Side-chain changes in a nanobody against a DUF1871 family protein

The surface this nanobody covered in the models consisted mainly of an exposed loop, where hydrophobic and acidic residues lie close together, and the end of a nearby helix. The target is a bacterial DUF1871 family protein, or possibly one domain of it. Every structure and every statement about binding here comes from computational prediction, with nothing measured.

Target sequence: MSSAIEQARALHQKIKSVLMRDWDPIGVQAIPEAEDEYDSYVPTLYSMLISRKPVSEVFEYLAWLETEHMGLTVDRQRTLSIAEKLIDLA

Starting nanobody: QVQLQESGGGLVQAGGSLRLSCTVSGRISSDSLMGWFRQAAGKGREFVAAMLWGDGRTYHTDSVKGRFTISKDSAKNTMYLQMNSLKPEDTAVYYCAHMDGPILNLREEYFDNWGQGTQVTVSS

Computed backbone of the complex, before any changes:
């Protein structure tokens, strides 16, 4: 069985993978200089997942990032699908 | 308000080098993102490289990193793309592009101003 530390690291990595491969609202997934672009969001998402927050709260956090950090108009259906993927990791 | 003019394209043999230039008429703010995109025949336009004008941070797609280098000369309002170790797969029309604003976004739909493009052809 994996240790608690290894399980936490694995979940952090899965979150990062969803953000980079599936979410990626600013188009950096194939850009080595930007591989850490979303890393600052991972601890908050991790905390939400281990606390069993509803998908609506994960959605609202992603939507807030998209508007406040990235200046985007939220595609609600797309962003909800990402929140659902994140919830399913835990 | 910003006008972009590419130059430096041409025919080169595989393994060769070219340097593209993008001269900007108009104001380039320190918040600007300047980029290079390319479009091969029959394909969509793809990101190649970009730089934040003020702080000089650069981004390269993984297929060109180590071979292509983006740079600038601020006094001349000119951005460059040095392309080394060219491959036939690099054959495309190369466009420079510009976006104002402090927000990083590398998706082509967020770039407001585009040059006319310059052809790069790499023969084997």
């Amino acid at each position: 069985m994996s240790s608690a530390i290894e399980q936490a690291r694995a979940l952090h990595q899965k979150i990062k993978s969803v953000l980079m491969r599936d979410w990626d609202p600013i188009g950096v997934q194939a850009i080595p200089e930007a591989e850490d672009e979303y890393d600052s969001y991972v601890p908050t998402l991790y905390s939400m997942l281990i606390s069993r927050k509803p998908v609506s709260e994960v959605f609202e956090y992603l939507a807030w990032l998209e508007t406040e950090h990235m200046g985007l108009t939220v595609d609600r259906q797309r962003t909800l699908s990402i929140a659902e993927k994140l919830i399913d990791l835990a | 308000q910003v006008q972009l003019q590419e130059s430096g394209g041409g025919l080169v043999q595989a393994g060769g080098s070219l340097r593209l230039s993008c001269t900007v008429s108009g104001r380039i703010s320190s918040d600007s993102l300047m980029g290079w995109f390319r479009q091969a025949a029959g394909k969509g336009r793809e990101f190649v490289a970009a730089m934040l004008w003020g702080d000089g941070r650069t981004y390269h797609t993984d297929s060109v990193k180590g071979r292509f280098t983006i740079s600038k000369d601020s006094a001349k309002n000119t951005m460059y793309l040095q392309m080394n170790s060219l491959k036939p797969e690099d054959t495309a029309v190369y466009y420079c592009a510009h976006m104002d604003g402090p927000i990083l976004n590398l998706r082509e739909e967020y770039f407001d101003n585009w040059g006319q493009g310059t052809q790069v052809t790499v023969s084997s």

Residues are numbered sequentially along each chain, without an antibody numbering scheme. At the start, the binder's CDR3 lay against target I26 to V28, M70 and L72, while CDR2 and the framework met target A30 to A34. Each candidate carried one change and was compared with the parent, meaning the best design up to that point.

1. L104F replaced a CDR3 leucine that rested against target I26. The result was a large predicted loss, and the candidate could not be placed on the target with confidence. A rigid aromatic ring may be too bulky for the space beside I26, although no reliable structure was available to show it.

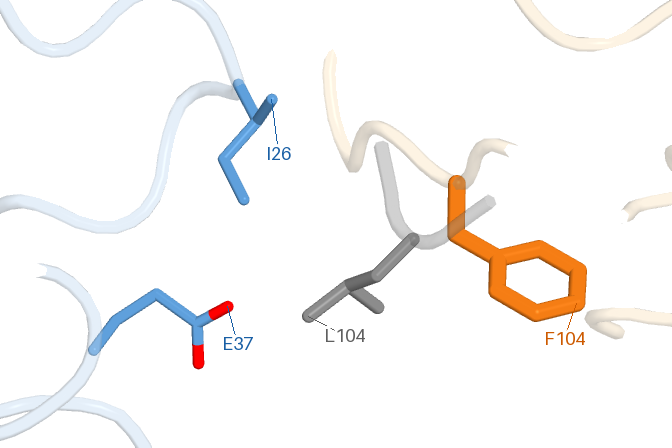
L104F near target I26 and E37, with the candidate overlaid on the parent's pose, the old side chain in gray, the new one in orange and target residues in blue. In every panel, a dashed line is a polar contact in that particular model; some don't hold up in repeat predictions, and the text doesn't count them.

2. I103Q changed the neighbouring CDR3 residue, which touched target M70 at the helix end. Predicted binding was improved, and this candidate became the parent. Glutamine still lay against M70 and found no new partner, so the contacts do not explain the gain. A longer side chain without a branch next to the backbone may simply have settled more easily.

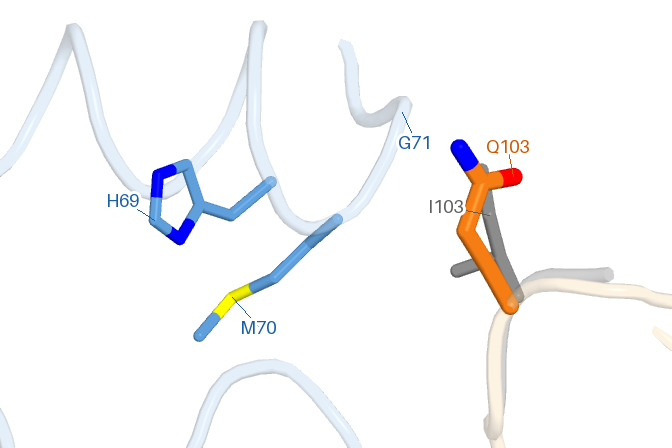
I103Q with target H69, M70 and G71.

3. Y59W altered a CDR2 tyrosine that contacted target I31, E33 and A34. It was predicted to destabilize the complex severely, leaving no dependable binding mode. Tryptophan keeps the aromatic character but is wider and lacks the hydroxyl, so the fit against this part of the loop probably depended on tyrosine's particular shape.

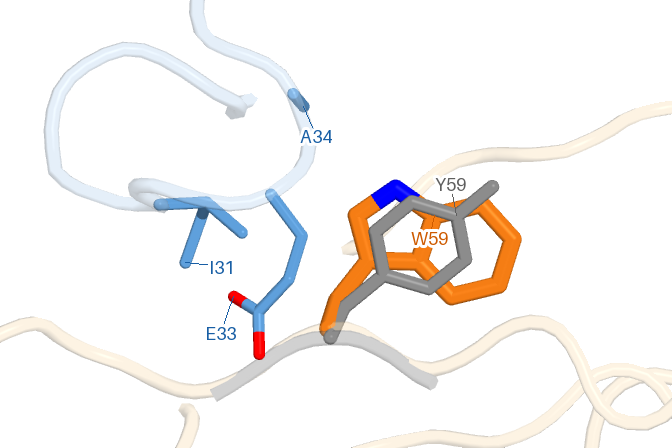
Y59W overlaid on the parent's pose, beside target I31, E33 and A34.

4. R107E reversed the charge of a CDR3 arginine that lay along target I26 and G27, close to the similarly charged target R78. The change was predicted to be highly damaging, and the modelled placement became unreliable. Removing a repulsion might have seemed helpful, but target D24 is also nearby. Glutamate may have traded one repulsion for another while covering less of the loop.

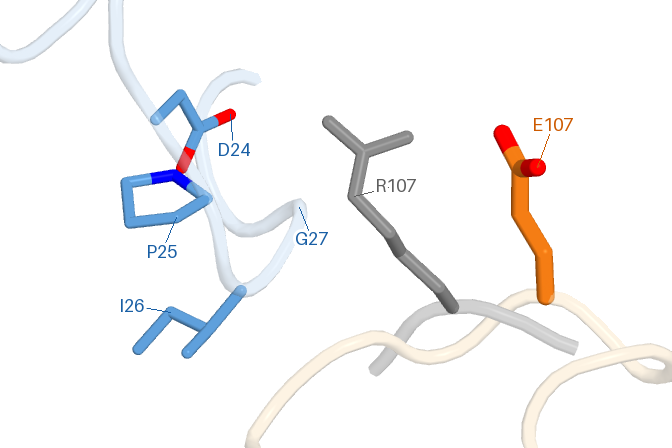
R107E with target D24, P25, I26 and G27.

5. L104M put methionine in place of the binder leucine that touched target I26. Predicted binding was reduced, though less sharply than with phenylalanine. Methionine kept the I26 contact, which suggests that being hydrophobic was not enough. Leucine's compact, forked end may fit better and give up less freedom of movement on binding.

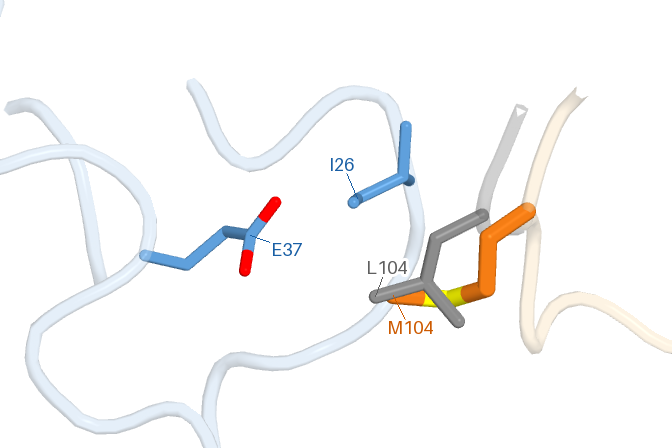
L104M with target I26 and E37.

6. Q103F exchanged the binder glutamine resting on target M70 for an aromatic residue. This was predicted to stabilize the complex, and the candidate took over as parent. The phenylalanine reached target H69 and G71 as well as M70. A flat ring can lie over a methionine and the exposed backbone of a glycine, so broader coverage of the helix end is a likely explanation.

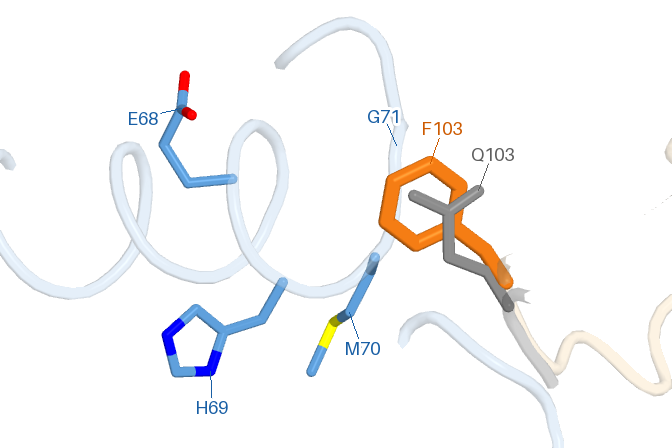
Q103F with target E68, H69, M70 and G71.

7. N105D placed a negative charge on a CDR3 residue that sat against target I26. A large predicted loss followed, with no trustworthy arrangement of the two proteins. Aspartate is nearly the same size as asparagine, which points to chemistry as the cause. Shielding a charge from water beside a hydrophobic residue is costly, and the amide's hydrogen-bond donor was also gone.

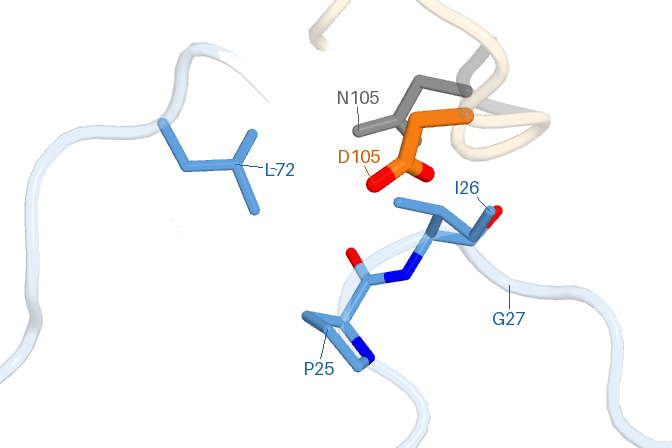
N105D superimposed on the parent's pose, near target P25, I26, G27 and L72.

8. Y110I substituted isoleucine for a CDR3 tyrosine in contact with target L72. Predicted binding was greatly reduced, and the docking was too uncertain to interpret. Isoleucine is ordinarily a reasonable partner for leucine, but its branch next to the backbone may have disturbed the shape of CDR3.

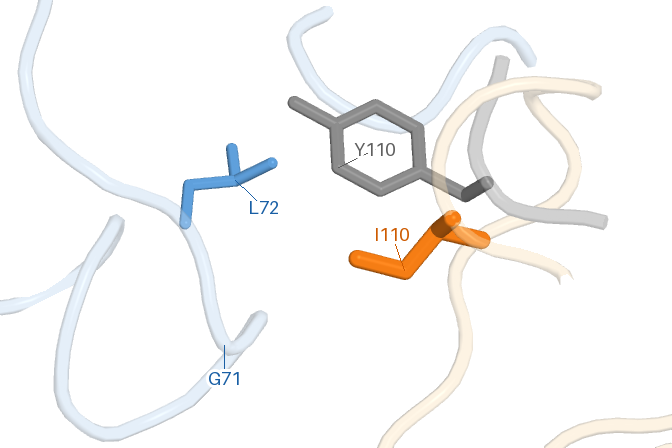
Y110I with target G71 and L72.

9. Y110A cut the same binder tyrosine, still lying against target L72, back to a methyl group. The change was predicted to be advantageous and was carried forward alongside F103. Alanine made no persistent contact with the target, so the tyrosine's contact was evidently dispensable in the model. The contacts give no reason for the gain, but a small residue may have let CDR3 settle in a way that neither tyrosine nor isoleucine allowed.

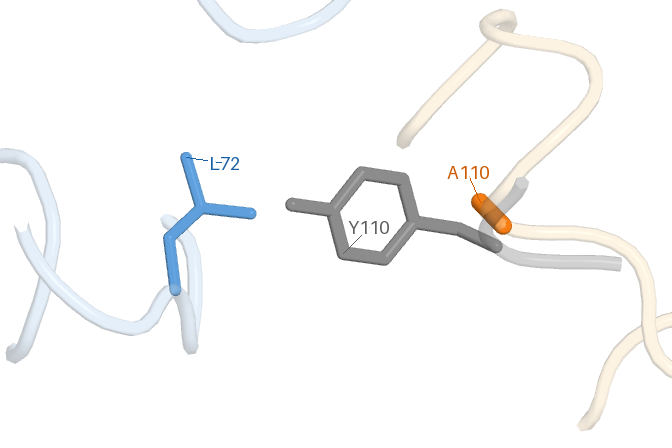
Y110A with target L72.

10. F103W enlarged the binder ring that covered target H69, M70 and G71. It was predicted to destabilize the complex strongly. The nanobody shifted on the target, and the tryptophan held no stable contact with it. The double ring probably exceeded what the helix end could accommodate in the original orientation.

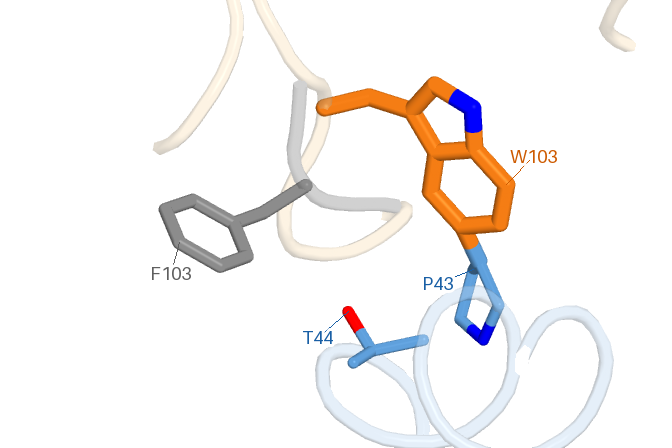
F103W with target P43 and T44, the parent laid onto the candidate's pose.

11. L106P changed a CDR3 leucine whose backbone hydrogen-bonded to the backbone of target I26 and whose side chain met target V28 and I31. This was predicted to be very damaging, and no credible pose emerged. Proline has no backbone NH to donate, restricts the loop's conformation and has less reach than leucine. Any of these could have undone the pairing with the target loop.

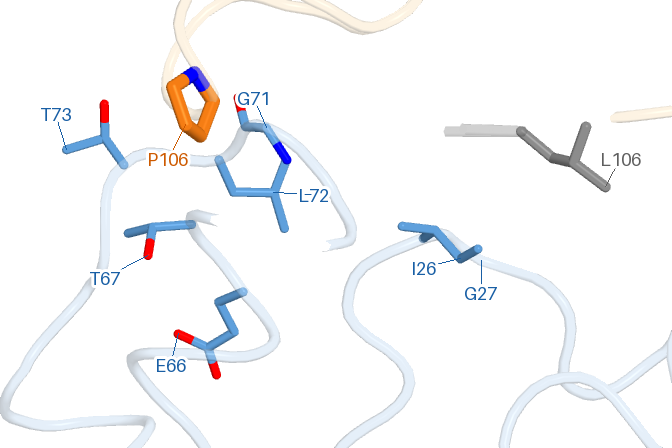
L106P overlaid on the parent's pose, with target I26, G27, E66, T67, G71, L72 and T73.

12. R107V shortened the binder arginine running along target I26 and G27. The predicted loss was large. Valine kept I26 but no longer reached G27, and farther away, binder D62 stopped packing against target A30. Since a neutral replacement fared badly as well as an acidic one, arginine's length, its positive charge or both probably mattered.

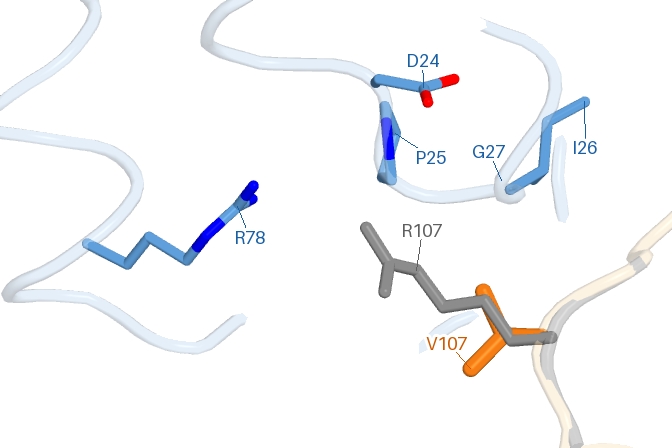
R107V with target D24, P25, I26, G27 and R78.

13. N105R introduced a long, positive side chain where the binder's asparagine touched target I26. Predicted binding was sharply reduced. Yet the arginine kept I26, reached target L72 and hydrogen-bonded to the backbone of target G71, while binder R107 gained a salt bridge with target D24. These contacts do not account for the loss. Taken with N105D, the result suggests that this position suits a small, neutral residue, and it shows that extra contacts need not mean a better prediction.

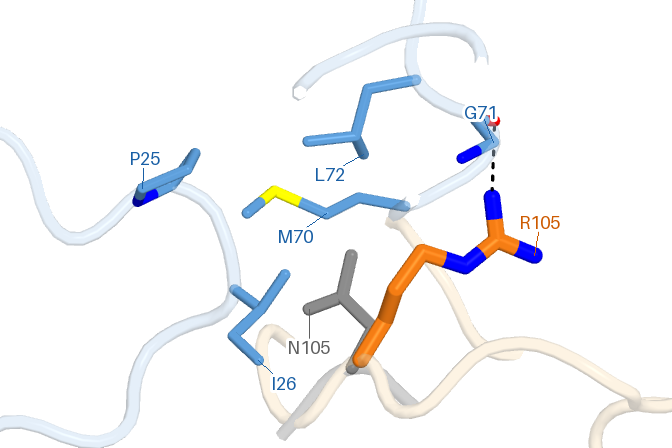
N105R with target P25, I26, M70, G71 and L72.

14. L106I swapped in an isomer of the binder leucine that paired with the backbone of target I26 and nestled against V28 and I31. The complex was predicted to be heavily destabilized, and its geometry was left uncertain. Isoleucine retains both the backbone NH and leucine's volume, so side-chain shape seems to matter here. Moving the branch toward the backbone may have crowded the hydrogen bond or spoiled the hydrophobic fit.

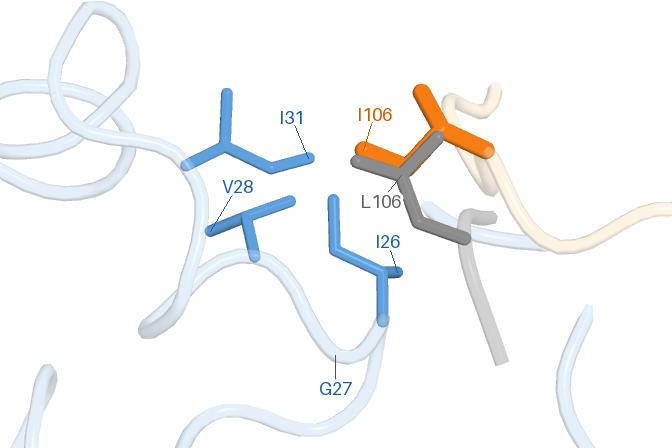
L106I with target I26, G27, V28 and I31.

15. T58S removed a methyl group from a CDR2 threonine that only grazed target E33. It was predicted to be tolerated, with essentially no difference, and the parent was kept. Serine made the same marginal contact, as might be expected for a conservative change at the rim of the interface.

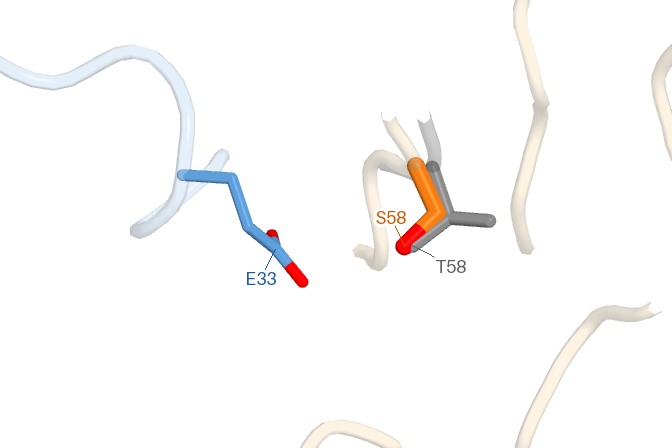
T58S with target E33.

16. F103Y added a hydroxyl to the binder ring lying over target H69, M70 and G71. Predicted binding was about unchanged, so phenylalanine stayed. Tyrosine touched the same residues, suggesting that the ring did the work and the hydroxyl added little.

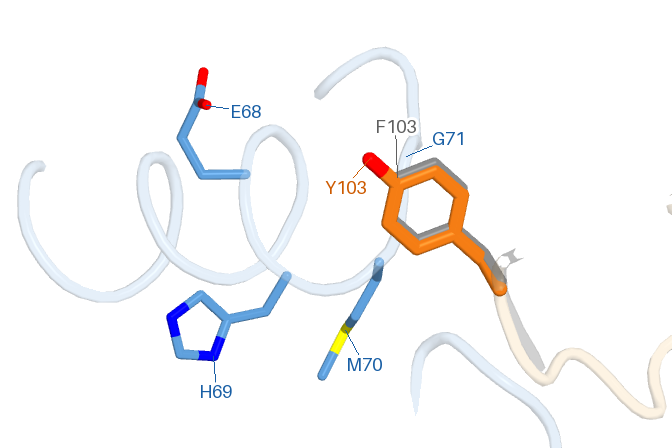
F103Y with target E68, H69, M70 and G71.

The best design overall came from candidate 9 and differed from the start by I103F, reached by way of glutamine, and Y110A. Its predicted binding was far better than that of the starting nanobody, and its interface was modelled with confidence.

Final nanobody: QVQLQESGGGLVQAGGSLRLSCTVSGRISSDSLMGWFRQAAGKGREFVAAMLWGDGRTYHTDSVKGRFTISKDSAKNTMYLQMNSLKPEDTAVYYCAHMDGPFLNLREEAFDNWGQGTQVTVSS

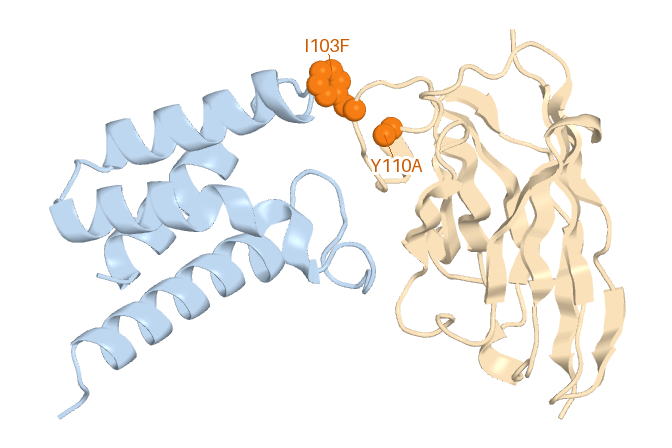
The whole final complex, with the target in pale blue, the binder in pale orange and the side chains that differ from the start as orange spheres.

Against this target, the predictions favor a binder that fits closely around I26 and the loop that follows it. On the binder, that means leucine at 104, neutral asparagine at 105, a long, basic arginine at 107, and leucine at 106 to pair with the target's backbone and cover V28 and I31. The helix end at target H69 to G71 is best served by a single aromatic ring at binder 103, either phenylalanine or tyrosine. At binder 110, a small alanine is preferred to contact with target L72.

The other side of the modelled interface uses binder Y59 against target I31 and A34, together with framework residues that were never varied. Binder F47 rests on target I31, D62 pairs with the backbone of target A30, and H60 and K65 hold target E33 through hydrogen bonds and a salt bridge. The predictions argue against tryptophan at binder 59 or 103, phenylalanine or methionine at 104, either charge at 105, proline or isoleucine at 106, a shorter or acidic residue at 107, and isoleucine at 110.